User: Which surface of UPF0473 protein A6M13_01190, from Caryophanon, does this minibinder cover?

Target: MEEQTFTLQNEVGEDVTCRVVFTFDAEEHSYVLFTVVGDETGQVSALRYILDDNGELSDFADIETDEEWAMVEEVMNTIVSEFSEDQQNFITVTNEQGDDVEFQILHRFQHPETQKDYLFYGDLDDNGMVTEVFASAYASGNNGEVLDLLPIETDDEWAFVEAVLQSLQGEQ

Starting binder: NPLPPPRKLPVSEDFAFYLQFLSMVEAVYGEPNYRRLRRLLKEDPDKFLEEARSFIRRLIKDPERRKRFENEVEKLVEREKEKQ

The two are predicted to dock like this:
């Protein structure tokens, strides 16, 4: 995976590493969307930039006007929405009537002893809101992606899955 | 390949929404943001609301869906404050 970064300085002069998400040109300025390495929020931020003589991002400046912010925010929202789709947080299940129904993956977890993988998933209403929550085991790929849903077969499995659910509900 | 009939879990609508929202944040912004939001809801619900609104504006571009998520986050925070 290629990773483009640049450095900013914080208020005390320490270097902060920023990971580039996306760059784009507008009528008068160029913009970089980025995250700060080590920032727990993972917030995507934006600055103006100019390329230096080596073609590297340089001369960062704040975005100045409300109209400018509105345009940059729209681009950012589009990019973020596309990344969300690329994260594969949805599964399709064929129901009893033979229809394909899309569900959203809500939480993934693994049994610490058996190493079997499980997830919670939810159905979506017409507004894209989860209404009911279900559980399944799944076959995982090398990068942790969901390859296939598998049944939860034993009472011991269900007990573990329900304990995880109760733990998550207790934190709410 | 058909799965067994799904077993509906006994969760509230508020919790179903909570899991949905947190999963969307985690998918784009990573696991630390998921943990931060879980912590904030309990420890600083007003800060949770502020950050959740910001995430919703970035994650959801459809205006009607965005409004629905904002309303559900507000309800979630209100109910958490009533427990405290």
């Amino acid at each position: 995976m290629e990773e483009q970064t640049f450095t900013l300085q914080n208020e005390v002069g320490e270097d902060v590493t920023c990971r580039v998400v996306f760059t784009f040109d507008a009528e008068e300025h160029s913009y970089v969307l980025f995250t700060v390495v080590g920032d727990e929020t993972g917030q995507v931020s934006a600055l103006r930039y100019i390329l230096d003589d080596n073609g590297e991002l340089s001369d960062f400046a704040d975005i100045e006007t409300d109209e400018e912010w509105a345009m940059v925010e729209e681009v950012m929202n589009t990019i973020v929405s596309e990344f969300s789709e690329d994260q594969q947080n949805f599964i399709t299940v064929t129901n009893e009537q033979g229809d394909d129904v899309e569900f959203q993956i809500l939480h993934r977890f693994q049994h610490p002893e058996t190493q079997k993988d499980y997830l919670f998933y939810g159905d979506l209403d017409d507004n894209g809101m989860v209404t009911e929550v279900f559980a399944s085991a799944y076959a995982s790929g090398n990068n942790g992606e969901v390859l296939d849903l598998l049944p939860i077969e034993t009472d011991d499995e269900w007990a573990f899955v329900e304990a995880v659910l109760q733990s998550l509900q207790g934190e709410q | 390949n058909p799965l067994p009939p799904p077993r509906k879990l006994p969760v509230s609508e508020d919790f179903a929404f909570y899991l949905q929202f947190l999963s969307m944040v985690e998918a784009v912004y990573g696991e630390p943001n998921y943990r931060r939001l879980r912590r904030l809801l309990k420890e600083d619900p007003d800060k949770f609301l502020e950050e959740a609104r910001s995430f919703i504006r970035r994650l959801i571009k459809d205006p009607e869906r965005r409004k629905r998520f904002e309303n559900e986050v507000e309800k979630l925070v209100e109910r958490e404050k009533e427990k405290q």

Expert: Its N-terminal loop lies along the target strand carrying Val133 and Phe134. Its first helix crosses target Leu106, Met129 and Leu168, and its second reaches the target loop around Glu40. All structures and outcomes here are computed by structure prediction, not measured.

User: What does Q20M/R65Y do to the binder?

Expert: The mutant ranks worse, so the starting design stays. In the first helix, Gln20 hydrogen-bonds to target Gln104 and the backbone of Gly128 and Val130. Methionine offers only packing, while Tyr65 in the fourth helix keeps arginine's bond to target Gly128. The lost polar bonds are the likelier cost.

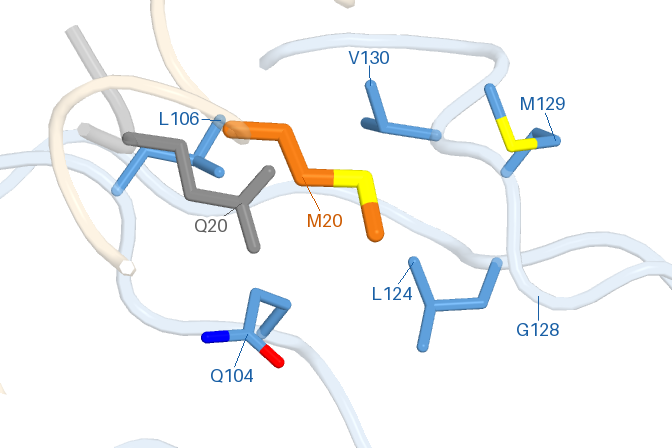
Q20M near target Gln104, Gly128 and Val130, with the old side chain gray, the new one orange and target residues blue. In every panel, a dashed line is a polar contact in that particular model; a bond that most other predictions lack is treated as absent in the text.

User: And A27N/K42R?

Expert: It is predicted to bind better and becomes the best design so far. In the first helix, Ala27 only rests against target Gln87, whereas asparagine's amide hydrogen-bonds to target Gln88 and Asn89. Binder position 42, in the second helix, merely grazes the target with either residue. The new bonds plausibly help, though neither mutation is tested alone.

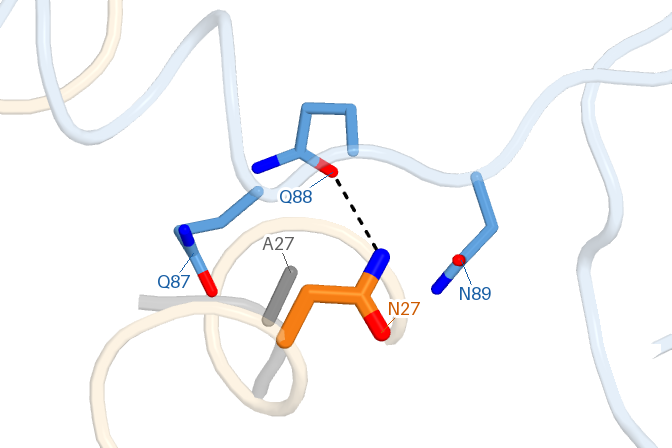
A27N beside target Gln87, Gln88 and Asn89.

User: What about S23V/R68W?

Expert: It ranks far worse and is dropped. Binder Ser23 hydrogen-bonds to the backbone of target Ile105, which valine's side chain cannot do, and tryptophan replaces Arg68 against target Asn127 and Met129. No reliable binding arrangement emerges, so there are no new contacts to show which mutation is responsible.

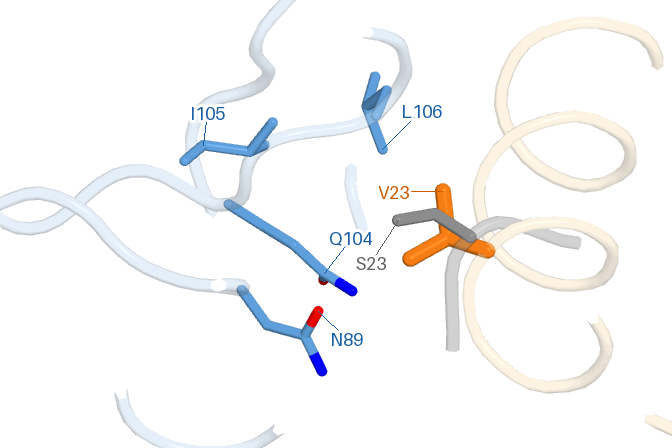
S23V near target Gln104, Ile105 and Leu106.

User: How does N33A fare?

Expert: Predicted affinity is higher, and the mutation is kept. This second-helix position only brushes the target's Glu40 loop, before and after, so local contacts don't explain the gain. Elsewhere, binder Arg58 and Lys61 gain backbone hydrogen bonds with target Ser84 and Glu85, perhaps through a small adjustment in fit.

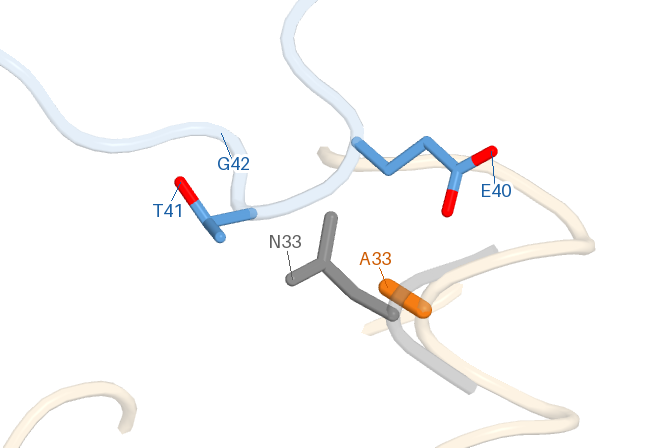
N33A beside target Glu40, Thr41 and Gly42.

User: What happens with N27S/R57L?

Expert: This mutant underperforms in silico and is set aside. Serine loses both of binder Asn27's hydrogen bonds, probably because it is too short to reach target Gln88 and Asn89. Position 57, in the third helix, hardly meets the target as arginine or leucine.

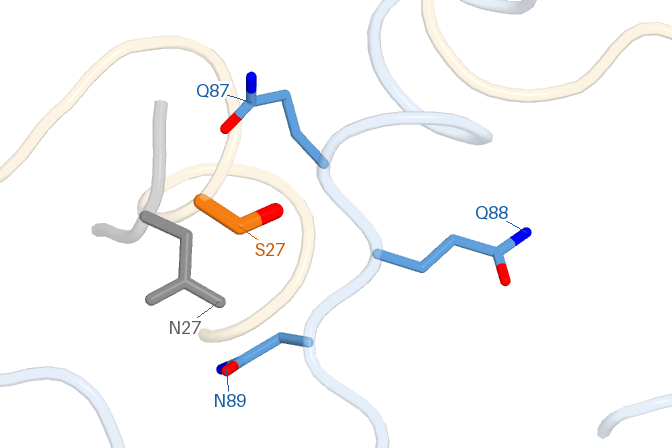
N27S beside target Gln87, Gln88 and Asn89.

User: And F15M/Y29F?

Expert: The pair outperforms the best design so far in silico and takes its place. Both sit in the first helix. Without tyrosine's hydroxyl, Phe29 still meets target Gly42 and adds Thr35. Met15 keeps target Gln169 but gives up Leu165 and Leu168, while binder Leu19 picks up the latter. The packing may fit better overall, but the credit cannot be divided.

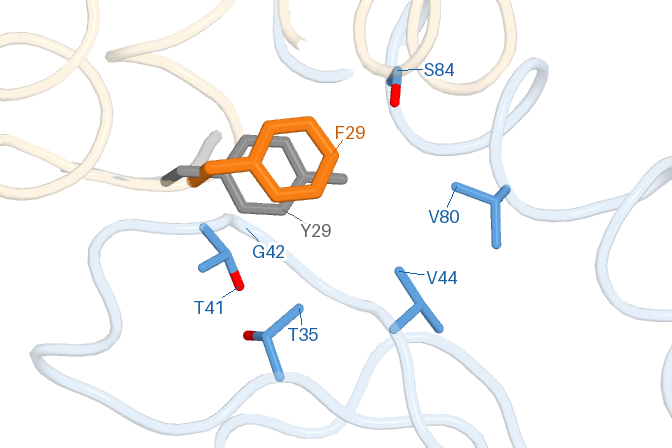
Y29F near target Thr35, Gly42 and Val80.

User: What does R38Y/R68F do?

Expert: It is predicted to bind more weakly and is not kept. From the second helix, Arg38 hydrogen-bonds to the backbone of target Ser167, Leu168 and Glu171. Tyrosine retains only the Ser167 bond, while binder position 68 still contacts target Asn127. Arginine's multiple donors probably suit this stretch of backbone better than a lone hydroxyl.

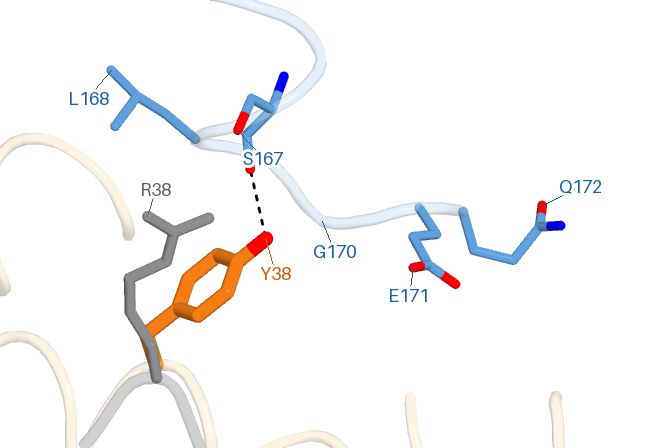
R38Y near target Ser167, Leu168 and Glu171.

User: What about F21L?

Expert: It ranks worse and is discarded. Neither side chain at this first-helix position has a lasting target contact, yet binder Arg58 and Lys61 lose their bonds to target Ser84 and Glu85. The larger ring may support the binder's own fold.

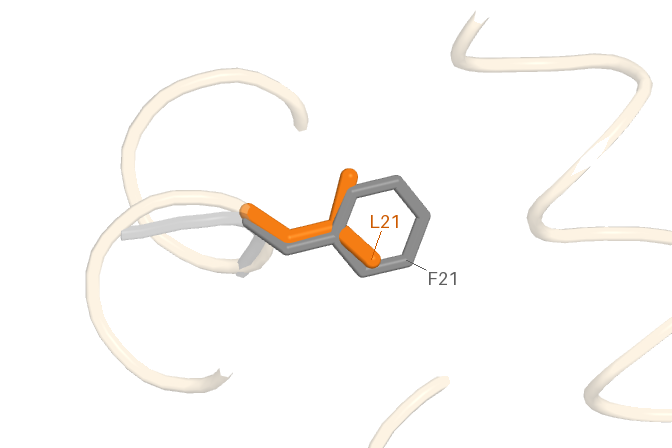
F21L, with no target residue close enough to be drawn.

User: How does F69Y compare?

Expert: Predicted affinity is lower, so phenylalanine stays. Both rings pack from the fourth helix against target Met129. The added hydroxyl finds no hydrogen bond on the target and may be unwelcome beside that nonpolar side chain.

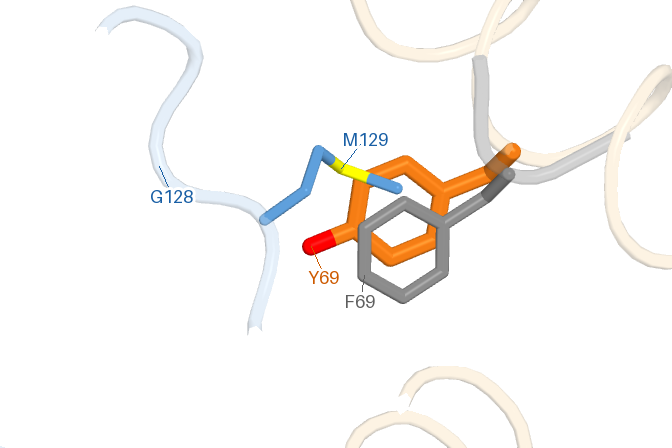
F69Y beside target Gly128 and Met129.

User: And Y18H/R39Q?

Expert: The mutant is predicted to bind worse and is left behind. Binder Tyr18 only skims target Leu168, and histidine makes no consistent contact. Neutral Gln39 loses arginine's salt bridge from the second helix to target Glu40, and binder Arg36 loses its own. That acidic loop seems to favor positive charge.

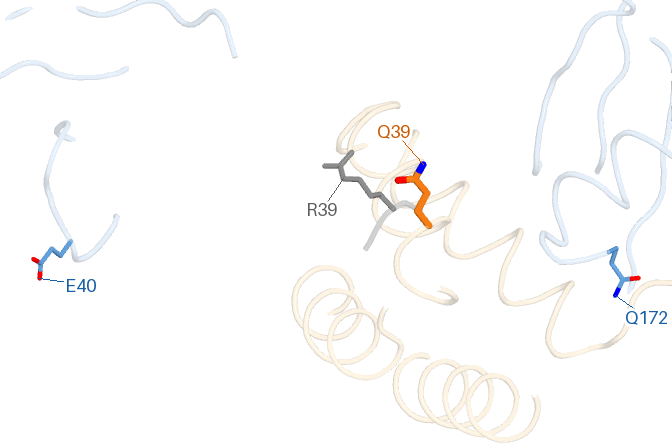
R39Q near target Glu40 and Gln172.

User: What happens with N27Q/R35K?

Expert: It ranks far worse and is not carried forward. Binder Gln27 keeps the bond to target Asn89, but both it and binder Met24 are left without a bond to Gln88. Binder position 35 has no regular target contact either way. Taken with the serine mutant, this suggests that asparagine's length matters as well as its amide.

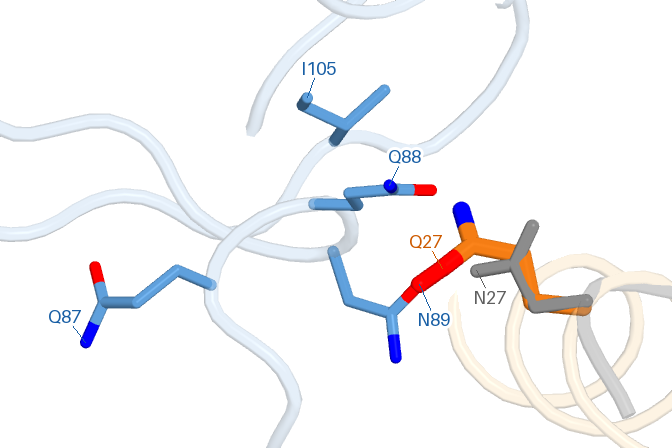
N27Q beside target Gln87, Gln88 and Asn89.

User: What about M24F/R42L?

Expert: Predicted affinity is much lower, and both are dropped. Binder Phe24 still packs against target Gln88, but that residue's hydrogen bonds to the binder's position 24 backbone and to Asn27 disappear. Binder Leu42 contacts target Gly170, where arginine only skirted Glu171 and Gln172. The rigid ring may disturb the polar fit, though leucine could contribute.

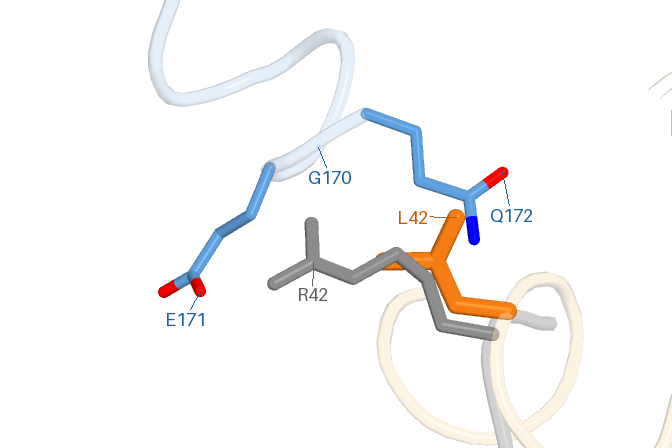
R42L near target Gly170, Glu171 and Gln172.

User: How does M15L/V28D fare?

Expert: It underperforms by a wide margin in silico and is set aside. Binder Leu15 keeps target Gln169 and adds Gln172. In the first helix, Val28 nestles against target Phe83, Ser84 and Gln87, but aspartate makes only a backbone hydrogen bond with Ser84, and the binder shifts. A charge probably suits this partly hydrophobic spot poorly.

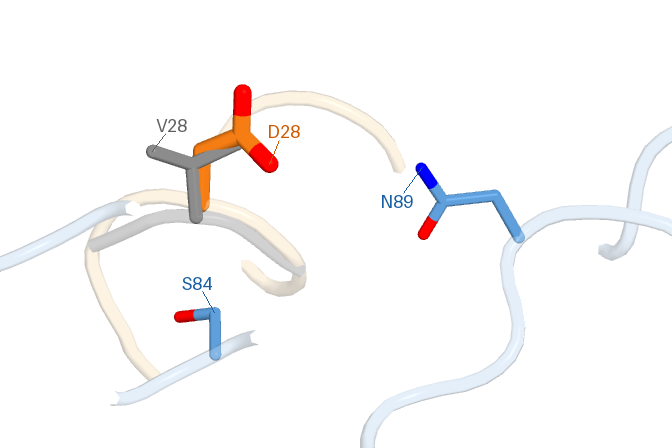
V28D near target Ser84 and Asn89, with the old binder laid onto the new pose.

User: And F29N/I60G?

Expert: This mutant is predicted to bind far more weakly and is discarded. Binder Asn29 gains a hydrogen bond to the backbone of target Thr41 but loses the ring's packing on Thr35. Binder position 60, in a loop, has only marginal contact either way. Lost bulk or glycine's flexibility could be the cost.

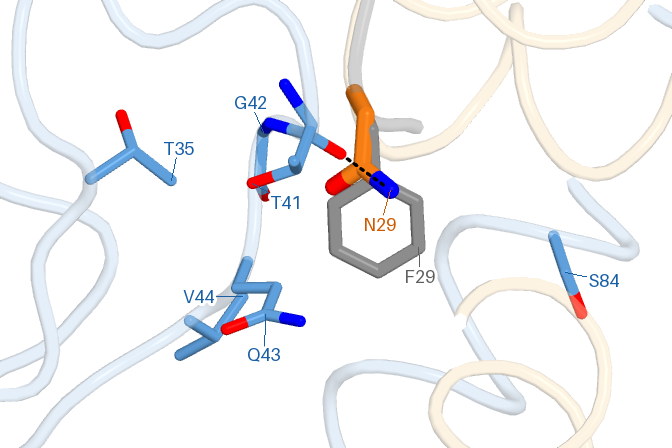
F29N near target Thr35, Thr41 and Gly42.

User: What does A16V do?

Expert: It ranks worse, so alanine stays. In the first helix, Ala16 touches target Val130, and valine adds Thr131 and Val133. Extra contact doesn't explain a loss, but the branched side chain may crowd the site or suit the helix less well.

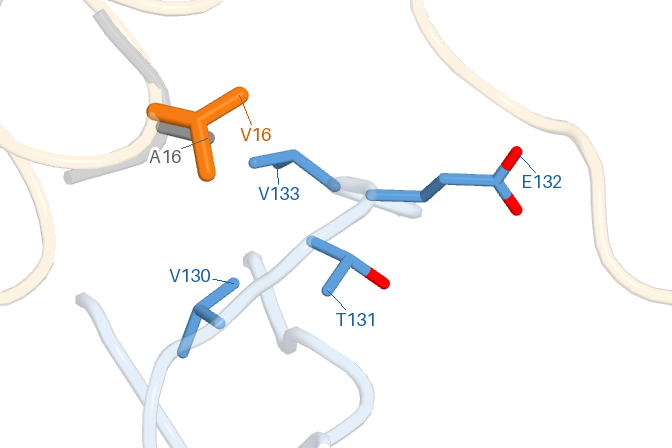
A16V beside target Val130, Thr131 and Val133.

User: Which design is best overall, and what does this target want?

Expert: The best carries F15M/A27N/Y29F/N33A/K42R and ranks far better than the start, with a confidently predicted interface.

Its sequence: NPLPPPRKLPVSEDMAFYLQFLSMVENVFGEPAYRRLRRLLREDPDKFLEEARSFIRRLIKDPERRKRFENEVEKLVEREKEKQ

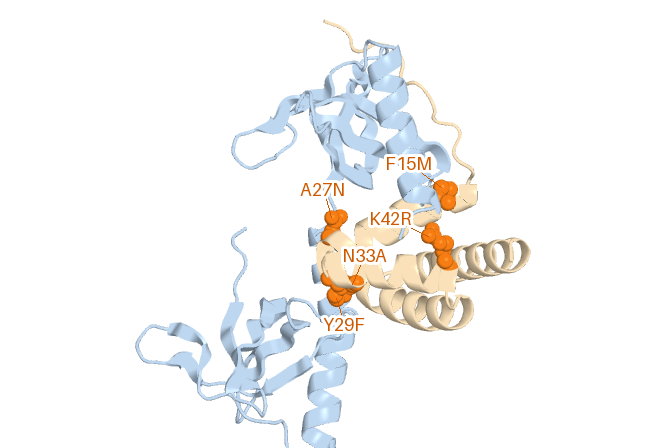
The final complex, with the target pale blue, the binder pale orange and the changed side chains as orange spheres.

The predictions favor amides at binder positions 20 and 27: glutamine for target Gln104 and the Gly128 and Val130 backbone, and asparagine for target Gln88 and Asn89. Binder Ser23 and Arg38 also bond to target backbone, while binder Arg36 and Arg39 pair with target Glu40. Nonpolar binder residues pack around them: Val28 on target Phe83, Phe29 on target Thr35 and Phe69 on target Met129. The N-terminal loop, never mutated, adds Leu9 along target Val133 and Arg7 against target Glu162.

The predictions also favor alanine at binder positions 16 and 33, and keeping Phe21 and Met24. They argue against resizing Asn27, placing a charge at position 28, adding a hydroxyl at position 69, or trading hydrogen bonds for bulk, although much of this rests on paired mutations whose separate effects are unknown.